Substitutions in a nanobody designed against an acylphosphatase

The starting design was a 117-residue nanobody (VHH) modelled against an acylphosphatase from Methanomicrobiales. All structures and effects on binding described here were computed by prediction, so they are plausible estimates and not measurements.

Target sequence: MKTVEIKITGRVQGIGMRNCIRHLAGKLNIRGEVMNLPDGAVRIVATLDPILLDKFISTIYGCPRALIKDIETAEIQTRSFREFSILKTDD

Starting nanobody sequence: QVQLQESGGGLVQPGGSLRLSCAASGFTSNILEMRWYRQAPGEEREFVAFILSITGFTNYADSVKGRFTISRDNGKNTLYLQMNSLKPEDTAVYFCVAKTRNFNKSWGQGTQVTVSS

The two are predicted to dock like this:
């Protein structure tokens, strides 16, 4: 298991993107969190087996109304999560 | 570690085609994704396309959709970028990048593509 940061750029805020991502994470038993960023991107922090990342990314592209420019990933310091949560502090 | 070698760049007229290759060597079984980036002089590096290793899922920058095709030869550990309908704005150095399961990135040296009449 690794903790990864996933940054989604494009027209991805204000369209139900975070709810879509939570649903997809639930289907894959992925734990973590998703939030909108001030620059217009969506940020996910997820703890997962890196093999699942391929599938998670590919299904995120199917979220309705999203116009995704790119999805970038990086490993970050390991974190534990009990669930997949939406962080709603800035939208 | 993974090592990458690009080839196939050159000079081409507008409307022409090129096929870039990126040969991967070393611990290639650990590759999660491969990408093409490009950089024109004085500009920031721009995403062009990626391919995911397990699902084969592909994505493209809007500026190249319908004209460029990313693909991978599983048996030869080679990444390709087929570039059709080339435009002067496609002029750049094109870089191949691989990301492994450890989230380490390896970059090729780049190959120059010049589209000019």
């Amino acid at each position: 298991m690794k903790t990864v940061e996933i940054k989604i750029t494009g027209r991805v805020q204000g369209i139900g993107m975070r709810n879509c991502i939570r649903h997809l994470a639930g289907k894959l038993n992925i734990r973590g969190e998703v939030m909108n960023l001030p620059d217009g991107a969506v940020r996910i922090v997820a703890t997962l087996d890196p093999i699942l990342l391929d599938k998670f990314i590919s299904t995120i592209y199917g979220c309705p109304r999203a116009l995704i420019k790119d999805i970038e990933t990086a490993e970050i310091q390991t974190r534990s999560f009990r669930e997949f949560s939406i962080l709603k502090t800035d939208d | 570690q993974v090592q990458l070698q690009e080839s196939g760049g050159g000079l081409v007229q507008p409307g022409g085609s090129l096929r870039l290759s990126c040969a991967a060597s070393g611990f290639t079984s650990n590759i999660l994704e491969m990408r093409w980036y490009r950089q024109a002089p004085g500009e920031e590096r721009e995403f062009v396309a990626f391919i995911l290793s397990i699902t084969g899922f592909t994505n493209y920058a809007d500026s190249v959709k319908g004209r460029f095709t990313i693909s991978r030869d599983n048996g030869k550990n080679t990444l390709y970028l087929q570039m059709n309908s080339l435009k002067p704005e496609d002029t750049a150095v094109y870089f191949c990048v691989a990301k492994t399961r450890n989230f380490n990135k390896s970059w090729g040296q780049g190959t120059q593509v010049t589209v000019s009449s």

Residues are numbered sequentially along each chain, not by an antibody scheme. The nanobody sat across a target helix, running from P50 to Y61, and the strands beside it. Its CDR2 loop lay along the helix, with binder L52, I54 and T55 gathered around target D54, and binder F50, F57 and N59 against target Y61. Binder R35 in CDR1 formed a salt bridge with target D70 and a hydrogen bond to the backbone of target I71, while framework residue F47 rested on that same aspartate. In CDR3, binder K99 hydrogen-bonded to target T73, binder R101 lay against target I51, and binder F103 fitted between the helix and the strands.

Each mutant was made from the running best, initially this design, and compared with it.

1. The mutant carrying L32F in CDR1 and T55S in CDR2 was expected to help, and it became the running best. Binder L32 had only grazed target P50 and D54, whereas the larger phenylalanine lay against L53, D54 and I57 of the helix. Binder S55 gave up threonine's packing on target D54 but kept the backbone and side-chain hydrogen bonds to it. Elsewhere, binder N59 gained a hydrogen bond to the backbone of target K69, and binder R101 shifted from target I51 to P50. Fuller coverage of the helix by the ring was a plausible source of the gain, although neither substitution was tested alone.

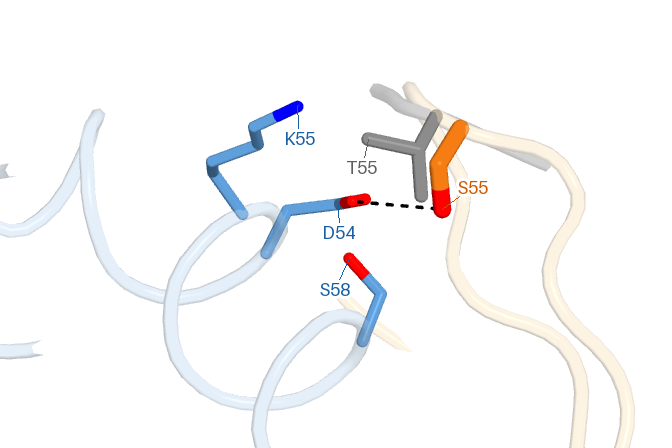
T55S beside target D54, K55 and S58, with the old side chain in gray, the new one in orange and target residues in blue. Each close-up shows one of several predicted models, with close polar atoms joined by dashes; the text goes by what most predictions agree on, which may be fewer bonds.

2. With F57E and N59S, both in CDR2, the modelled interface deteriorated sharply. Binder F57 had covered target S58 and Y61, and binder N59 had packed and hydrogen-bonded against Y61 while also reaching the target's K69 backbone. The mutant could not be placed reliably, so its own contacts were unknown. Trading a ring for a carboxylate and shortening its neighbour may have stripped too much support from the target tyrosine.

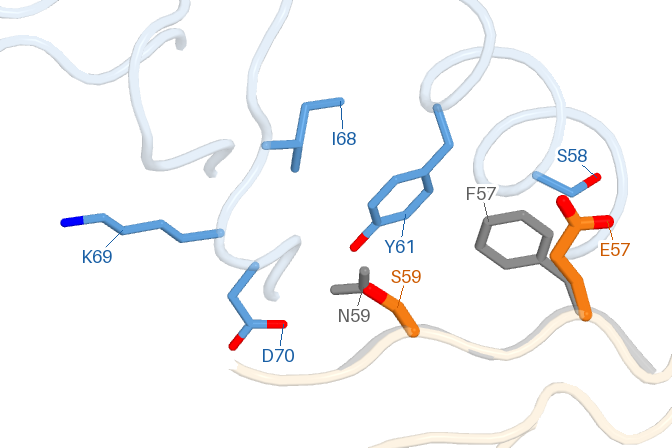
F57E and N59S, overlaid on the earlier pose, near target S58, Y61, K69 and D70.

3. S55D, a single substitution in CDR2, was expected to hurt badly. The binder's serine had hydrogen-bonded to target D54 through its backbone and its hydroxyl, and with aspartate there the prediction found no convincing arrangement. A likely reason was that a hydrogen-bond donor had been replaced by a negative charge facing another negative charge.

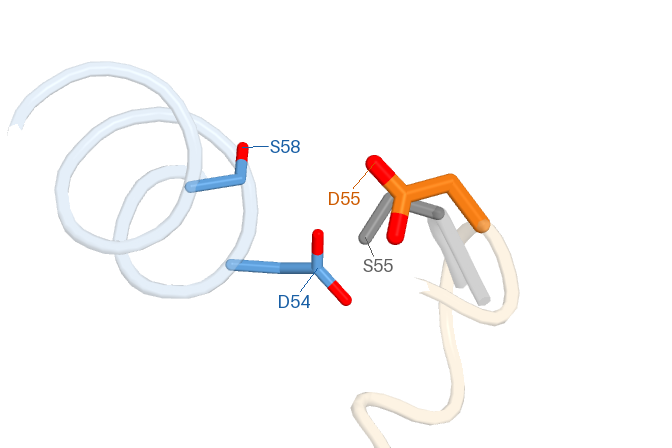
S55D, overlaid on the earlier pose, beside target D54 and S58.

4. Combining F32M in CDR1 with F57S in CDR2 caused a large deterioration of the modelled interface. Binder F32 had rested on target L53, D54 and I57, and binder F57 on target S58 and Y61. The mutant's position on the target was uncertain. Methionine is hydrophobic but flexible and serine offers little surface, so the loss of broad, rigid rings from the helix could explain the result, with the share of each unknown.

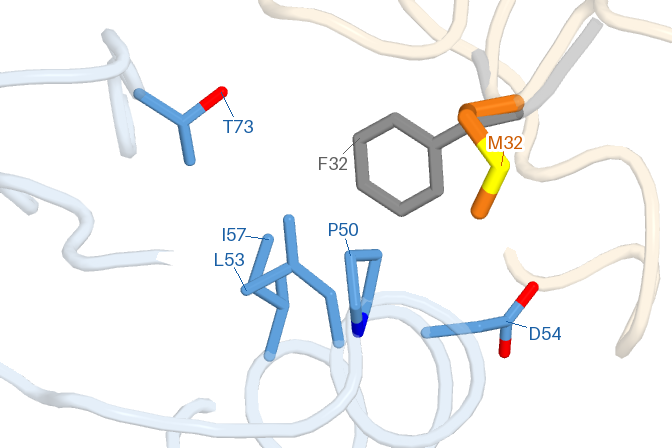
F32M, overlaid on the earlier pose, among target P50, L53, D54 and I57.

5. N59H in CDR2 left the modelled interface about as good as before, and the running best kept its asparagine. The histidine still packed against target Y61 and hydrogen-bonded to the backbone of target K69. It lost the hydrogen bond to Y61 but gained one to the backbone of target I68. The exchange appeared roughly even, suggesting some freedom here for polar side chains able to reach the target's main chain.

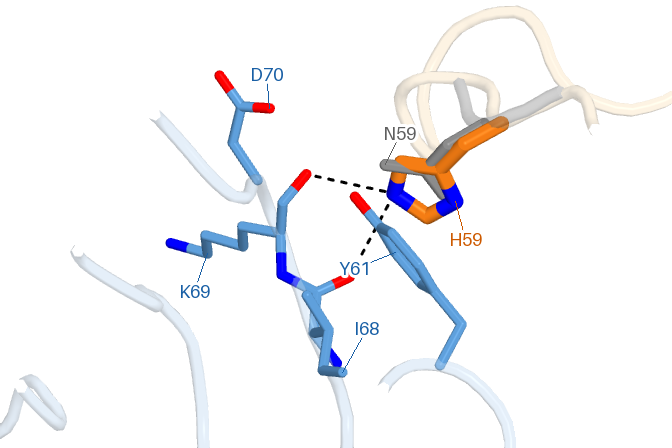
N59H among target Y61, I68, K69 and D70.

6. F103Y in CDR3 was expected to hurt a great deal. Binder F103 had nestled among target K2, V4, L53, T73, A74 and E75, where the helix met the strands. Tyrosine added only a hydroxyl, yet no trustworthy pose emerged. The partly hydrophobic pocket may have had no room for that group, or no hydrogen-bond partner to make up for the water it would shed on burial.

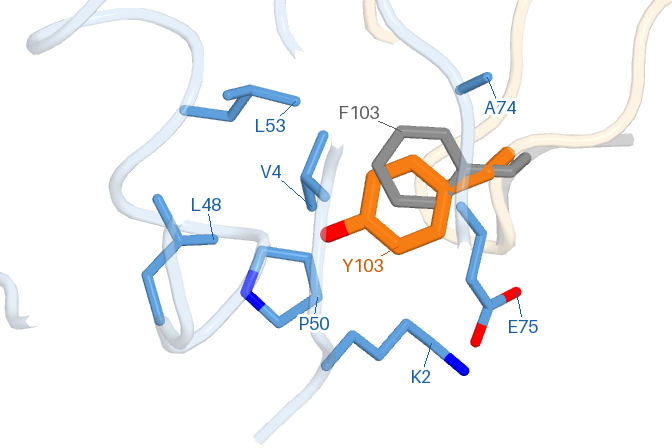
F103Y, overlaid on the earlier pose, among target K2, V4, L53, A74 and E75.

7. When S55G in CDR2 was paired with K99V in CDR3, the modelled interface deteriorated severely. Binder S55 had hydrogen-bonded to target D54, and binder K99 to the backbone and side chain of target T73. The prediction did not settle on a placement. Neither glycine nor valine has a side chain that can donate a hydrogen bond, so polar anchors were probably weakened on helix and strand together.

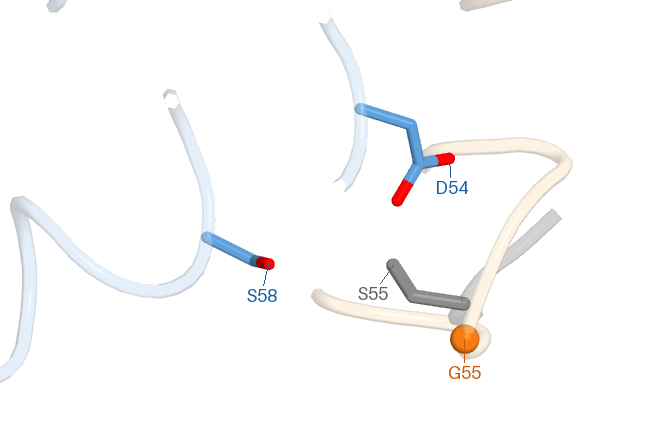
S55G, overlaid on the earlier pose, beside target D54 and S58.

8. With I54L in CDR2 and R101Y in CDR3, the modelled interface improved, and both were carried into the running best. Binder L54 kept the isoleucine's packing and backbone hydrogen bond with target D54, and also reached target I51. Binder Y101 covered target P50 and I51, where arginine had covered only P50. The two new side chains thus converged on a hydrophobic patch at the start of the helix. Closer coverage of that patch probably explained the gain, though the credit could not be divided.

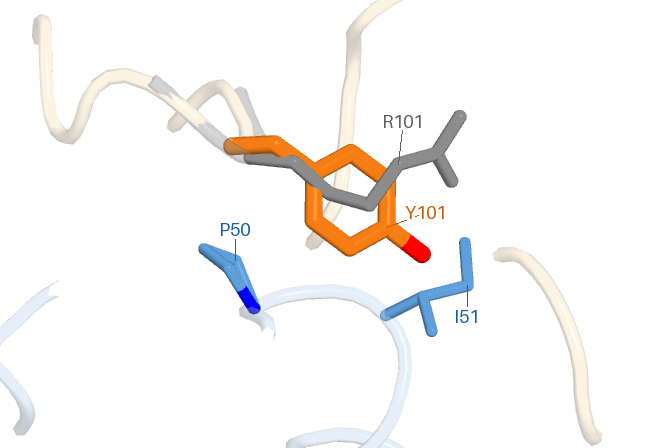
R101Y against target P50 and I51.

9. L54M in CDR2, together with the reversion Y101R in CDR3, was expected to hurt, and the mutant was set aside. Binder M54 made the same contacts as leucine with target I51 and D54. The returning arginine lay on target P50 but lost tyrosine's contact with I51. This fitted the idea that a ring suited the patch better than a flexible, charged chain, although a cost from methionine could not be excluded.

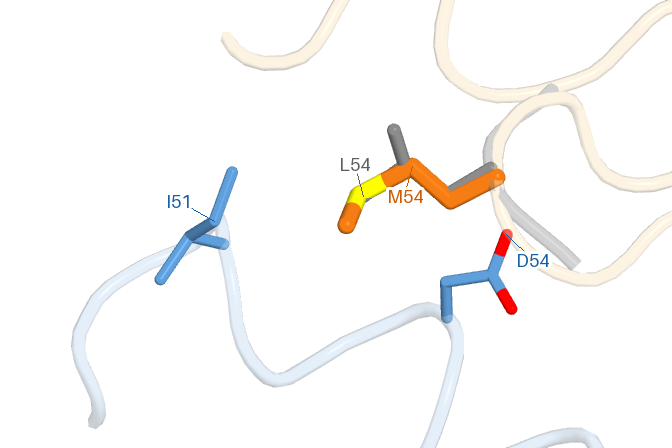
L54M beside target I51 and D54.

10. The CDR2 pair S55V and F57H made the modelled interface deteriorate steeply. Binder V55 packed against target D54, but the serine's hydrogen bonds were gone, including the backbone one. Binder H57 still met target S58 and Y61, with a smaller and more polar ring. The clearest change was the loss of hydrogen bonding to the target aspartate, but histidine may also have packed less well.

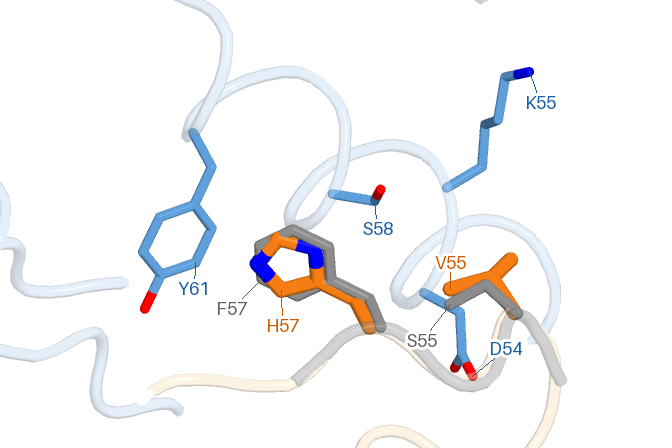
S55V and F57H along target D54, K55, S58 and Y61.

11. R35H in CDR1 with L52N in CDR2 was expected to hurt heavily. Binder R35 had supplied the salt bridge to target D70 and the hydrogen bond to the target's I71 backbone, while binder L52 had lain on target D54 and I57. No dependable model of the complex was obtained. Histidine is shorter than arginine and mostly uncharged, and asparagine is a polar partner for the target's isoleucine, so either could have been responsible.

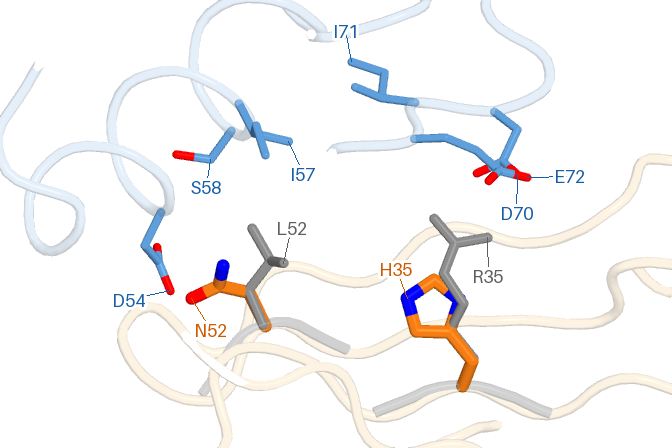
R35H and L52N, overlaid on the earlier pose, near target D54, I57, D70 and I71.

12. F50V in CDR2 was expected to help, and this mutant became the running best. Binder F50 had packed against target Y61, which the valine only brushed, and binder N59 lost its hydrogen bond to that tyrosine. Meanwhile, binder L52 gained contact with target S58. These contacts did not readily explain an improvement. Removing a bulky ring may have let the neighbouring side chains settle more comfortably on the helix.

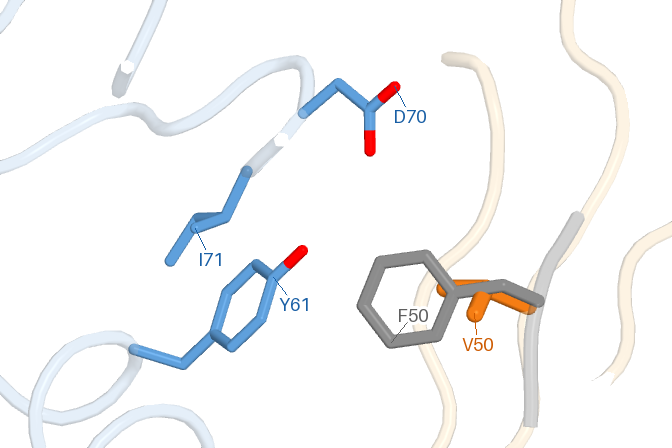
F50V near target Y61, D70 and I71.

13. For L52I in CDR2 plus Y101F in CDR3, the modelled interface deteriorated greatly. Binder L52 had fitted against target D54, I57 and S58, and binder Y101 against target P50 and I51. Both substitutions were conservative, yet the mutant lacked a credible pose. Isoleucine branches closer to the backbone and may have fitted poorly, or the tyrosine hydroxyl may have mattered in a way the contacts did not reveal.

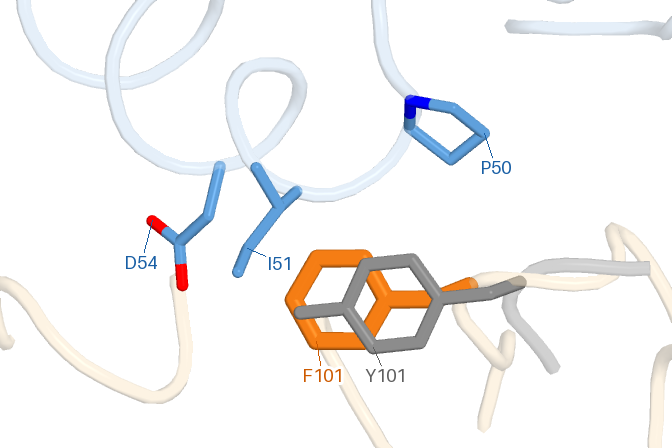
Y101F near target P50, I51 and D54.

14. F32P in CDR1 and L52E in CDR2 were together expected to do substantial harm. Binder F32 and L52 had both pressed on target D54 and I57, and the mutant's placement was left unresolved. Proline removed the aromatic surface and could have distorted CDR1, while glutamate would have brought a negative charge close to the target's aspartate and hydrophobic isoleucine.

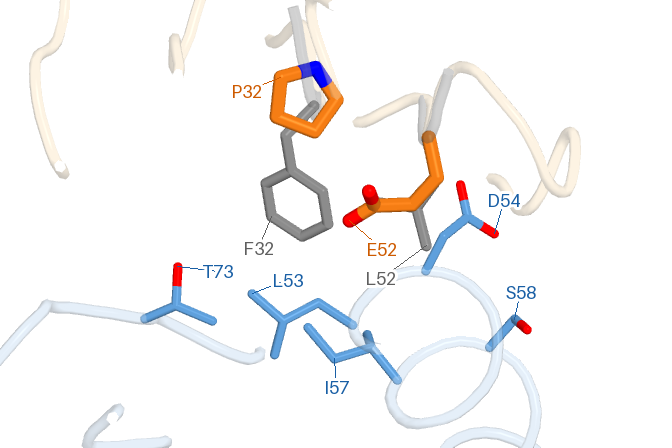
F32P and L52E, overlaid on the earlier pose, near target L53, D54, I57 and S58.

15. With F57W alone in CDR2, the modelled interface deteriorated by a wide margin. The tryptophan packed against target S58 and Y61 just as the phenylalanine had, so the contacts did not account for the loss. Its larger ring system may have fitted awkwardly. Together with the earlier mutants at binder position 57, this suggested a need for a particular shape, beyond simply being aromatic.

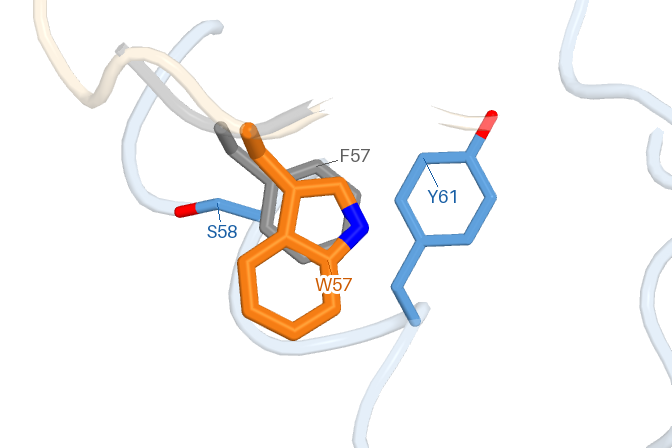
F57W against target S58 and Y61.

16. R35M in CDR1 with S53G in CDR2 was expected to hurt severely, and the running best stood. Binder R35 had engaged target D70 and I71, whereas binder S53 had made only glancing contact with target D54. The mutant could not be positioned with any certainty. Methionine cannot form arginine's salt bridge, which offered the simpler explanation, but glycine might also have loosened CDR2.

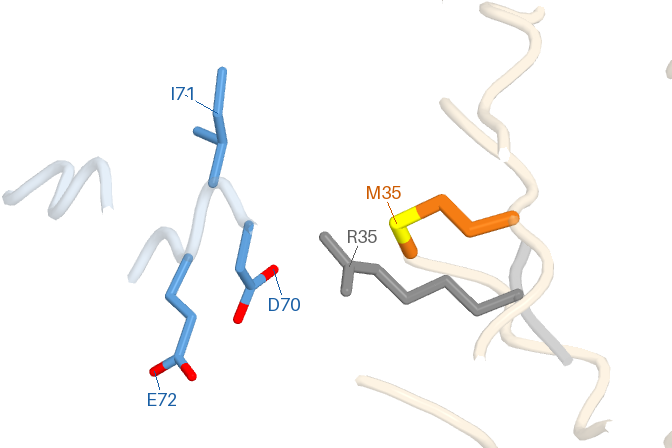
R35M, overlaid on the earlier pose, near target D70, I71 and E72.

The best design overall was mutant 12, which carried L32F, F50V, I54L, T55S and R101Y. Its modelled interface was confidently predicted and far better than that of the starting design.

Final nanobody sequence: QVQLQESGGGLVQPGGSLRLSCAASGFTSNIFEMRWYRQAPGEEREFVAVILSLSGFTNYADSVKGRFTISRDNGKNTLYLQMNSLKPEDTAVYFCVAKTYNFNKSWGQGTQVTVSS

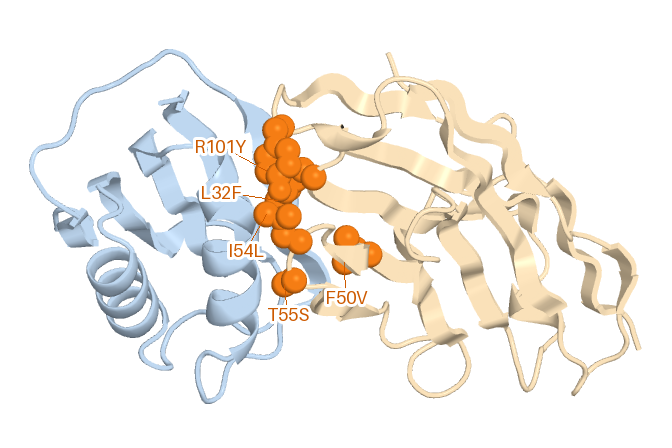
The whole final complex, with the target in pale blue, the binder in pale orange and the side chains that differ from the start as orange spheres.

Against this target, the predictions favored a well-fitted, largely hydrophobic cover for the helix. Binder F32 and L52 lay over target I57 and its neighbours, binder L54 and Y101 over the patch around target I51, and binder F57 over target S58 and Y61. Binder F103 filled the pocket between helix and strands. Size alone was no guide, since valine was preferred to phenylalanine at binder position 50.

The favored polar contacts came from a small hydroxyl side chain at binder position 55 for target D54, arginine at 35 for target D70, and lysine at 99 for target T73. Binder position 59 accepted asparagine or histidine for reaching the target backbone at K69. The clearest things to avoid, each tested alone, were aspartate at binder position 55, tryptophan at 57 and tyrosine at 103. Replacing binder F32, R35, L52 or K99 also looked risky in the predictions, though that evidence came only from paired substitutions.